# Mutating a minibinder against an RHS repeat-associated core domain protein

The target is an RHS repeat-associated core domain protein from Gammaproteobacteria, possibly just one domain of it: MASSAANATHITYQGIDSKTGKPYIGYASMQGNKTGAEVLKYRYGGDYSRFAGGAPEVLYTGHGQAGKDTARGLEQLRFEQLGKLEGTANKQNPVGVGNARNKEYIAAADSHLEKQSLSKSTSGPLCNCKPTK

The starting design is a 67-residue helical minibinder: ESILERKVRQVAKAMGLSPEETKELREMVKEQFKVEKEDAEEILASGGKPTPYEAEAMEAAEEEEEE

Modelled complex:
């Protein structure tokens, strides 16, 4: 099933809000198959003055509806890690429990983090883990 | 100057796009405003308040639908 999200690249990003000095966690998207840097340029028009130190850091890039769900869920989880409204420059919950899609977003982000942990092995086929005779 | 035209000019300049690429960008921005409108509506439905960026995208998407 095609949707507007299906044809887009989605990101989760984090920067330091220049006004408050606190972290800001955000989500952005751009139609097409784009890099995270391109999505940020689309969102901000290349003007990153609201962030200390220039362009914010891209934490996740994904494509399609699954990419959107993951990016929004990671935005909320990271917001919570940073101390919610008290610890961030964010003005509201990115994806609060009142959001009808909260469970879908969080589930996608949890799944991504689990897969990321499993796939980060740097050992190739020559891994010397538990060989069988 | 329309919201669409302003967005296209700003992004095309930031990305250093050719005229041909800018034409493709224009069509992409139309679709992207629809996505951003959906995002803003989701925030409103949860009791939140869209940012000025999201509110602008909603306005742009609704103007296109009126045509």
């Amino acid at each position: 099933m095609a949707s507007s999200a299906a044809n887009a690249t989605h990101i989760t990003y984090q920067g330091i809000d220049s006004k408050t000095g606190k972290p800001y966690i955000g989500y952005a998207s751009m139609q097409g198959n784009k890099t995270g840097a391109e999505v940020l340029k689309y969102r901000y028009g290349g003007d990153y003055s609201r962030f200390a130190g220039g362009a914010p850091e891209v934490l996740y890039t994904g494509h399609g509806q699954a990419g959107k769900d993951t990016a929004r869920g990671l935005e909320q989880l990271r917001f919570e890690q940073l101390g919610k409204l008290e610890g961030t420059a964010n003005k509201q919950n990115p994806v609060g429990v009142g959001n009808a899609r909260n469970k879908e977003y969080i589930a996608a982000a949890d799944s991504h983090l689990e897969k990321q942990s499993l796939s980060k092995s740097t050992s190739g086929p020559l891994c010397n883990c538990k060989p069988t005779k | 100057e329309s919201i669409l035209e302003r967005k296209v000019r700003q992004v095309a300049k930031a990305m250093g796009l050719s005229p041909e690429e800018t034409k493709e960008l224009r069509e992409m921005v139309k679709e992207q405003f629809k996505v951003e409108k959906e995002d803003a509506e989701e925030i409103l439905a949860s009791g939140g308040k869209p940012t000025p960026y999201e509110a602008e995208a909603m306005e742009a998407a609704e103007e296109e639908e009126e045509e």

At one end of the site, target Tyr42 meets binder Lys7 and Val11 from helix 1 and Met28, Val29 and Gln32 from helix 2. Gln32 also hydrogen-bonds to a target strand running from Ser29 to Gln31. Farther along helix 2, binder Asp39 pairs with target Lys68, and binder Glu42 reaches target Asn99 and Tyr105. The binder's following loop meets target Gln92, and its third helix touches target Arg43.

All structures and binding outcomes here are computed, not measured. Each step mutates the parent sequence, meaning the best design so far, and is compared with it.

Step 1. With leucine in place of Pro50 and serine in place of Thr51, the verdict is a better predicted binder. Neither loop position holds a steady contact with the target before or after, although binder Glu38 now touches target Met1. Losing proline may let the loop settle differently, but the contacts offer no clear explanation. Both mutations are carried forward.

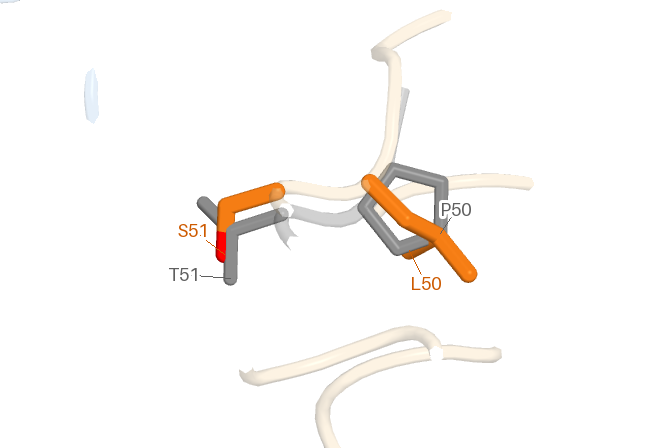
Leucine in place of Pro50 and serine in place of Thr51, with old side chains gray and new ones orange; target residues, blue in close-ups, are too distant to appear here. In every panel, a dashed line is a polar contact in that particular model; the discussion ignores those that don't recur across predictions.

Step 2. With glutamate in place of Val35 and lysine in place of Ser46, predicted affinity drops sharply. On helix 2, Glu35 touches target Ser4 as valine does, while position 46 moves from target Asn99 to Ala100. The binder shifts, and its Gln32 loses target Met30. Lysine may be unwelcome near the positive charge of target Arg101, but this step cannot separate the mutations. Neither is kept.

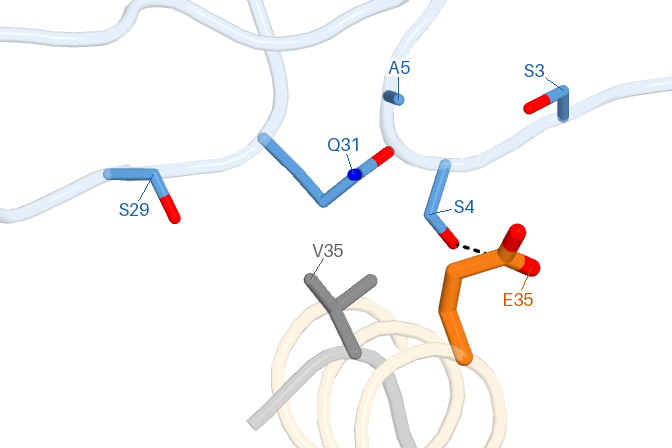
Glutamate in place of Val35, with target Ser3, Ser4, Ala5, Ser29 and Gln31.

Step 3. Carrying phenylalanine in place of Met15 and glutamine in place of Gly48, the modelled complex appears more stable than that of the parent sequence. Phe15, on helix 1, keeps methionine's contacts with target Glu38 and Lys41 but gives up Met30 and Tyr42. In the loop, where glycine only grazes target Gln92, Gln48 rests against it and hydrogen-bonds to the backbone of target Asn93. That added reach is a plausible source of the gain, though the aromatic ring may contribute. Both mutations join the parent sequence.

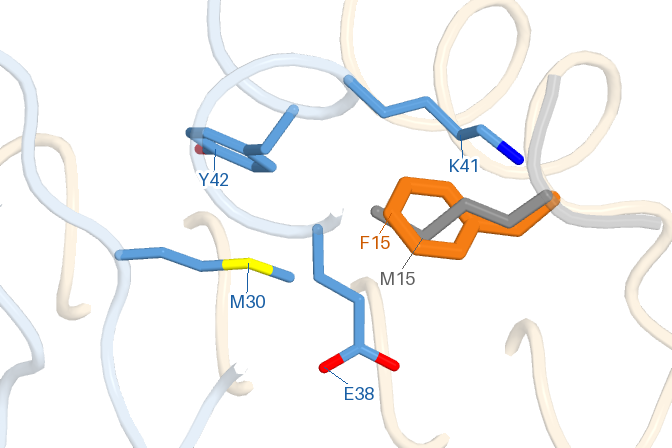
Phenylalanine in place of Met15, with target Met30, Glu38, Lys41 and Tyr42.

Step 4. Owing to methionine in place of Gln32 and isoleucine in place of Tyr53, the complex is predicted to weaken greatly. Met32 still lies against the target strand and Tyr42, but cannot reproduce glutamine's hydrogen bonds to target Ser29 and Gln31. Ile53, on helix 3, retains the contact with target Arg43. The missing hydrogen bonds seem the likelier cause, and the parent sequence stands.

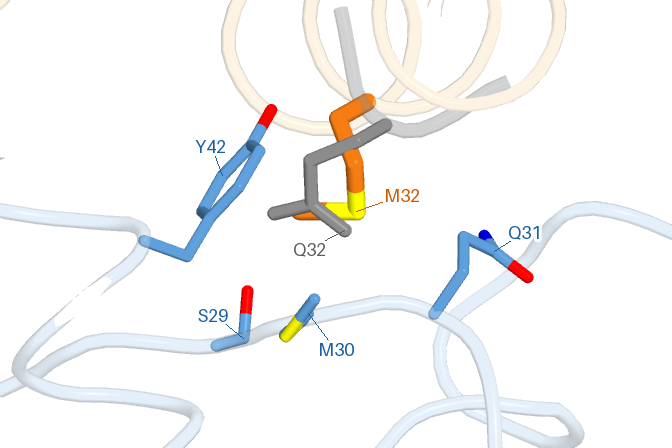
Methionine in place of Gln32, with target Ser29, Met30, Gln31 and Tyr42.

Step 5. For glutamate in place of Val35 and glutamine in place of Glu54, the prediction is a roughly equivalent binder. Where valine touches target Ser3 and Ser4, Glu35 keeps Ser4, hydrogen-bonds to the Ala5 backbone and forms a salt bridge with Lys68. Position 54, on helix 3, gains a hydrogen bond to target Gln92. However, binder Gln48 and Glu42 lose their packing against target Gln92 and Asn99 respectively, perhaps cancelling the gains. The pair is not kept, but the tolerance of Glu35 points to Lys46 as the trouble in step 2.

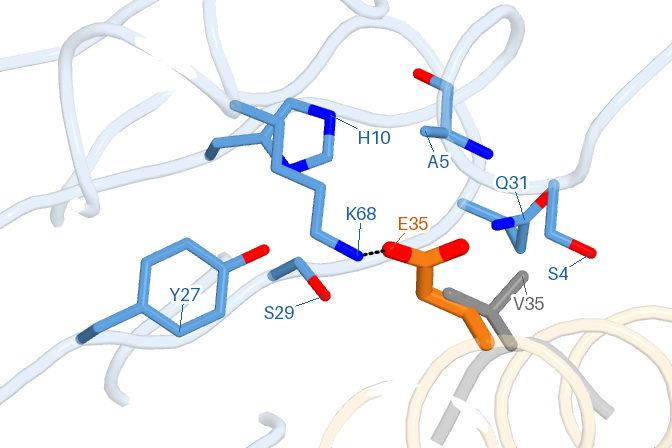
Glutamate in place of Val35, with target residues including Ser4, Ala5 and Lys68.

Step 6. With phenylalanine in place of Gln32 and tyrosine in place of Gln48, expected affinity falls steeply. The binder cannot be placed reliably on the target, so there are no new contacts to read. Both glutamines hydrogen-bond to target backbone in the parent sequence, and bulky rings probably make poor substitutes for their amides. Both mutations are dropped.

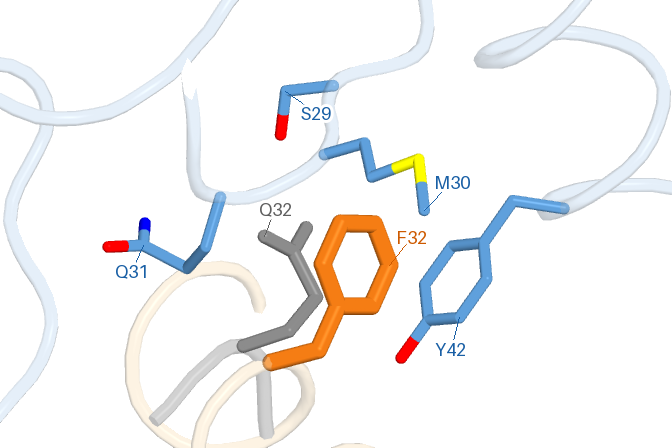
Phenylalanine in place of Gln32, with target Ser29, Met30, Gln31 and Tyr42.

Step 7. Carrying glutamate in place of Val35 and serine in place of Glu67, the complex is predicted to be more stable. Glu35 again adds what valine cannot: a hydrogen bond to the target Ala5 backbone and a salt bridge with target Lys68. As also happens in step 5, binder Glu31 gains a hydrogen bond to target Ser4, and binder Gln32 to target Gln31, but now the packing elsewhere survives. Position 67, the binder's last residue, has no steady contact in either form, so Glu35 is the likelier contributor, though it is not tested alone. Both mutations are carried forward.

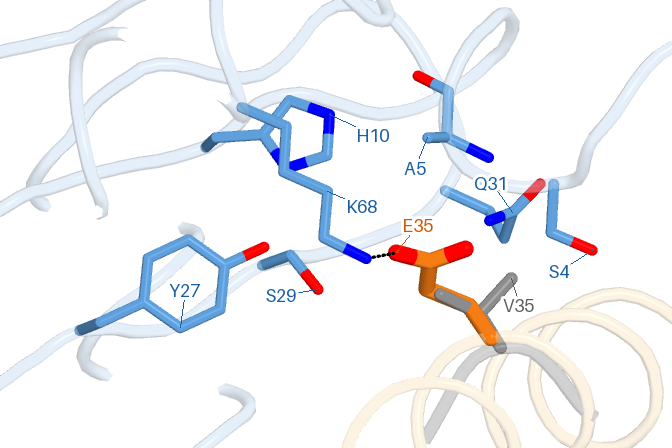
Glutamate in place of Val35, with target residues including Ser4, Ala5, Gln31 and Lys68.

Step 8. With methionine in place of Gln32 and arginine in place of Glu35, the modelled complex weakens severely. Met32 loses the hydrogen bonds to the strand and the contact with target Tyr42. Arg35 touches only target Ser4, its positive charge unable to pair with target Lys68. The binder shifts, plausibly because neighbouring polar anchors vanish together. Neither mutation is kept.

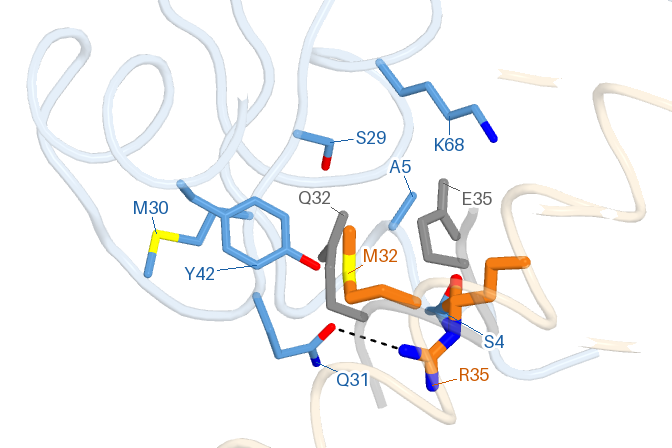
Arginine in place of Glu35 and methionine in place of Gln32, with target residues including Ser4, Ser29, Gln31 and Lys68.

Step 9. For glutamate in place of Lys7 and alanine in place of Val29, the verdict is a much poorer predicted binder. No dependable binding arrangement emerges. In the parent sequence both residues lean on target Tyr42, and Lys7 hydrogen-bonds to its backbone. A glutamate side chain cannot donate such a bond and alanine offers less nonpolar surface, so either could be responsible. The parent sequence stays.

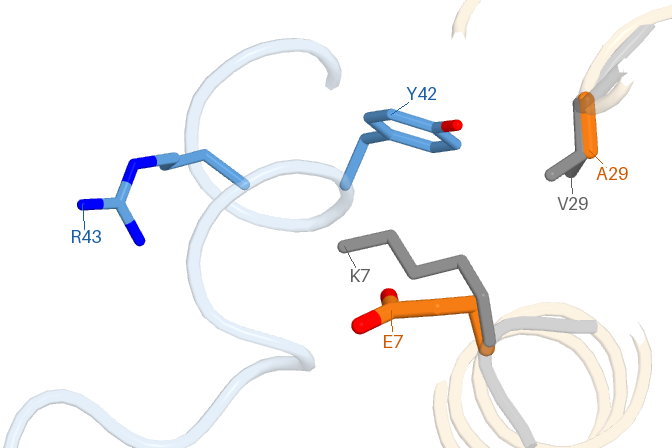
Glutamate in place of Lys7 and alanine in place of Val29, overlaid on the parent pose with target Tyr42 and Arg43.

Step 10. With isoleucine in place of Lys7 and threonine in place of Val11, computed affinity goes far down. The binder's position is again uncertain. Isoleucine lacks the amine that suits lysine to bonding with the target Tyr42 backbone, while threonine brings a hydroxyl into valine's nonpolar contact with that residue. This face of helix 1 seems sensitive to where its polar groups sit, and both mutations are discarded.

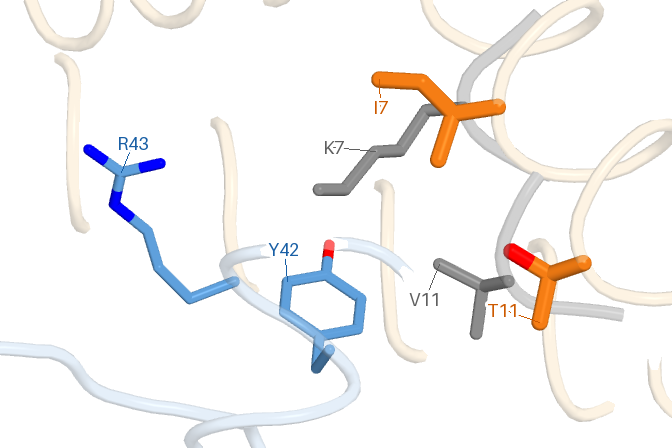
Isoleucine in place of Lys7 and threonine in place of Val11, overlaid on the parent pose with target Tyr42 and Arg43.

Step 11. Carrying valine in place of Glu31 and aspartate in place of Glu42, the modelled complex appears less stable. Val31 still touches target Gln31 but loses the hydrogen bond to Ser4. Asp42 forms a salt bridge with target Arg101, giving up glutamate's bridge to Arg72 and hydrogen bonds to Asn99 and Tyr105. Binder Asp39 picks up target Arg72, yet the shorter acid at position 42 apparently cannot span the same partners. The pair is not kept.

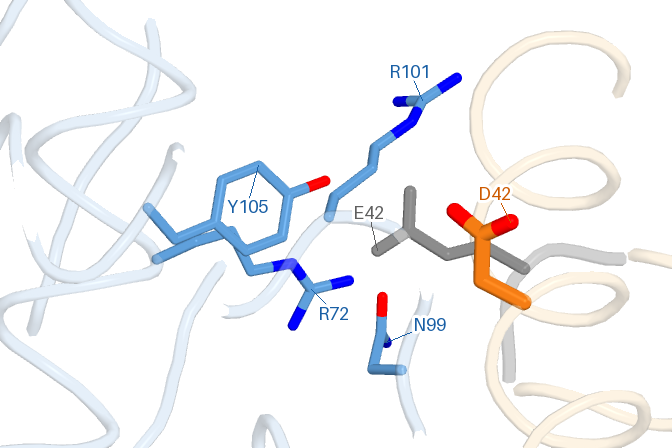
Aspartate in place of Glu42, with target Arg72, Asn99, Arg101 and Tyr105.

Step 12. Owing to glutamate in place of Met28 and asparagine in place of Glu35, the complex is expected to weaken greatly. The binder adopts a different pose. Position 28 leaves target Met30, Gln31 and Tyr42 for Tyr24, Arg50 and Gln92, while position 35 trades target Ser4, Ala5 and Lys68 for Tyr27. A charge in methionine's largely nonpolar niche, together with the lost salt bridge, probably disfavors the original arrangement. The parent sequence stands.

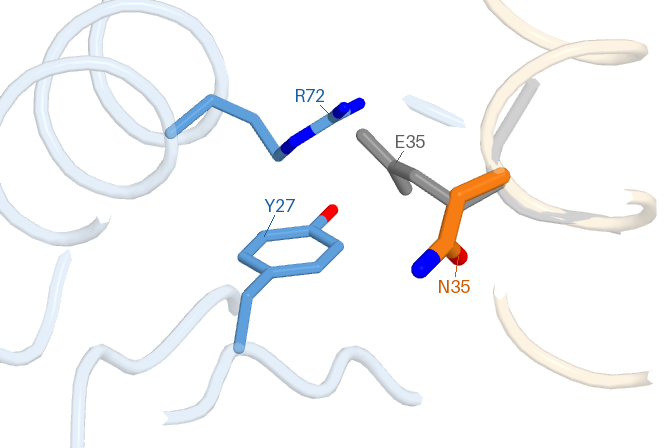
Asparagine in place of Glu35, with the old binder overlaid on the new pose beside target Tyr27 and Arg72.

Step 13. For glutamine in place of Glu36 and asparagine in place of Tyr53, the prediction is a poorer binder. On helix 2, Glu36 only brushes target Ser29 and Tyr42, and Gln36 still brushes Tyr42. Asn53 remains against target Arg43. These small differences do not explain the result, although asparagine may cover arginine less well than an aromatic ring does. Neither mutation is kept.

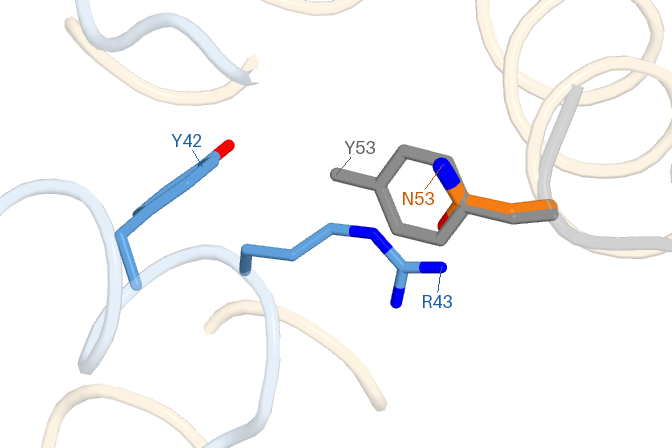
Asparagine in place of Tyr53, with target Tyr42 and Arg43.

Step 14. With threonine in place of Ala14 and leucine in place of Gln32, predicted affinity plunges. There is no trustworthy model of the bound variant. Leucine cannot supply glutamine's hydrogen bonds to the target strand, and threonine may crowd the spot where Ala14, on helix 1, meets target Lys41 and Gly45. Both mutations are dropped.

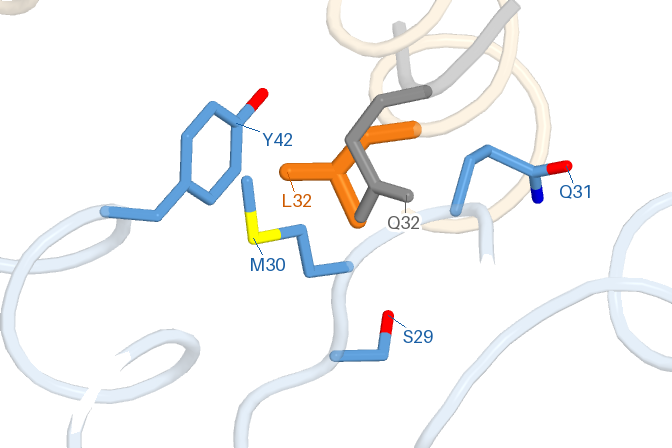
Leucine in place of Gln32, with target Ser29, Met30, Gln31 and Tyr42.

Step 15. Carrying lysine in place of Val29 and arginine in place of Lys49, the complex is computed to be far less stable. Its geometry is too uncertain to interpret. In the parent sequence, loop residue Lys49 bonds to target Gln92 through its own backbone, which arginine could also do. Suspicion therefore falls on Lys29, a long, charged side chain where valine sits against target Tyr42. The parent sequence is unchanged.

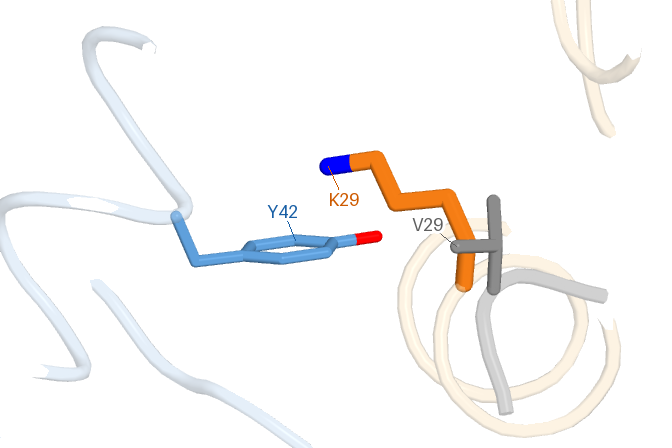
Lysine in place of Val29, overlaid on the parent pose with target Tyr42.

Step 16. With lysine in place of both Glu42 and Gln48, the predicted complex weakens sharply. Lys42 has no steady target contact, probably because the reversed charge is repelled by target Arg72 and Arg101. Lys48 leaves target Gln92 and Asn93 and merely skims Gly96 to Gly98. The binder shifts, bringing its Lys7 close to the like charge of target Arg43. Neither mutation is kept.

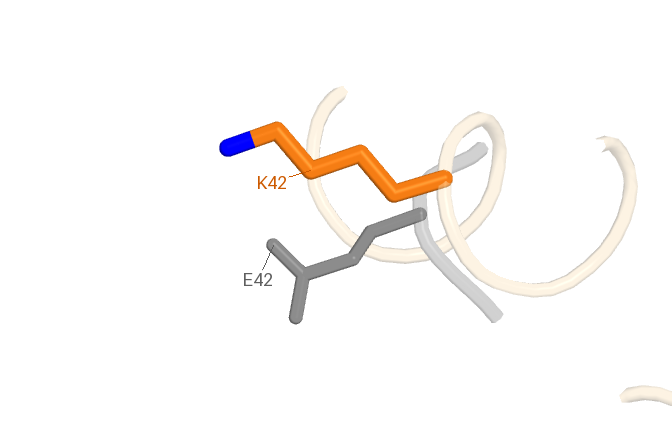
Lysine in place of Glu42, with the old binder overlaid on the new pose and no target residue near enough to draw.

Step 17. For glutamate in place of Lys7 and leucine in place of Val29, the verdict is a heavy loss of predicted binding. As in step 9, no reliable pose is found. Leucine preserves nonpolar bulk at a position facing target Tyr42, so the shared Glu7 looks the likelier culprit, though position 29 may need valine's exact shape. The pair is discarded.

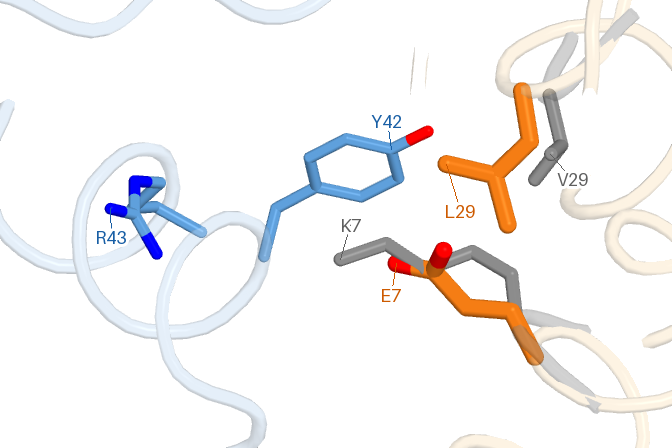
Glutamate in place of Lys7 and leucine in place of Val29, overlaid on the parent pose with target Tyr42 and Arg43.

Step 18. With isoleucine in place of Phe15 and methionine in place of Glu31, expected affinity goes down. Ile15 keeps target Lys41 but loses target Glu38, and binder Ala14 slips off Lys41. Met31 touches target Ser3 and Gln31 without glutamate's hydrogen bond to Ser4. Reduced packing and the lost bond may both matter, and neither mutation is kept.

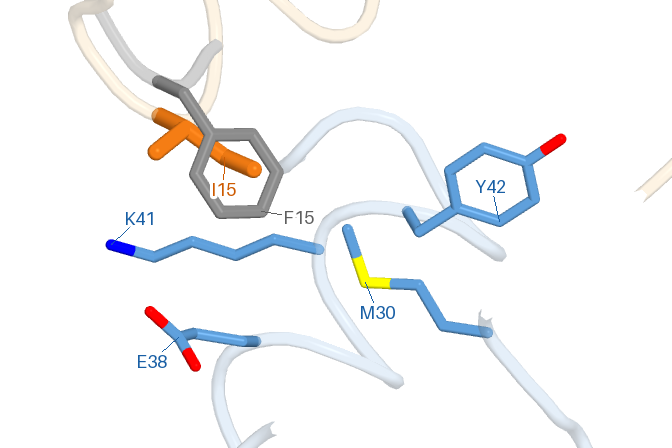
Isoleucine in place of Phe15, with target Met30, Glu38, Lys41 and Tyr42.

The best design overall comes from step 7 and carries Phe15, Glu35, Gln48, Leu50, Ser51 and Ser67. It is predicted to bind far better than the starting design, and its interface is modelled with confidence.

Its sequence is: ESILERKVRQVAKAFGLSPEETKELREMVKEQFKEEKEDAEEILASGQKLSPYEAEAMEAAEEEEES

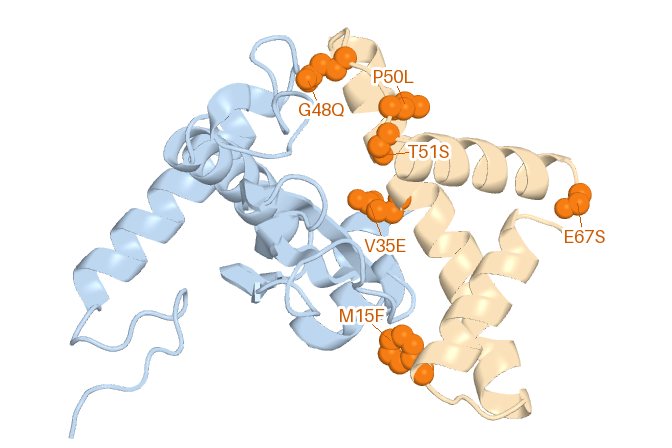
The whole final complex, with the target pale blue, the binder pale orange and side chains that differ from the start as orange spheres.

What does this target want from a binder? Because the mutations come in pairs, preferences at single positions are inferences. Around target Tyr42, the predictions favor nonpolar side chains at binder positions 11, 28 and 29, with Lys7 bonding to the tyrosine's backbone. Nearby they favor glutamine at position 32, whose amide bonds to the target strand; every variant with a hydrophobic residue there fares far worse.

Along helix 2, the predictions favor acids with enough reach: binder Glu31 for target Ser4, Glu35 and Asp39 for target Lys68, and Glu42 for target Arg72, Asn99 and Tyr105. At the edges, they lean toward binder Gln48 beside target Gln92 and Asn93, and more tentatively toward aromatic rings at positions 15 and 53. They disfavor losing Lys7, placing a charge at 28 or 29, shortening the acid at 42, and putting positive side chains at 35, 42 or 46, near the target's own lysine and arginines.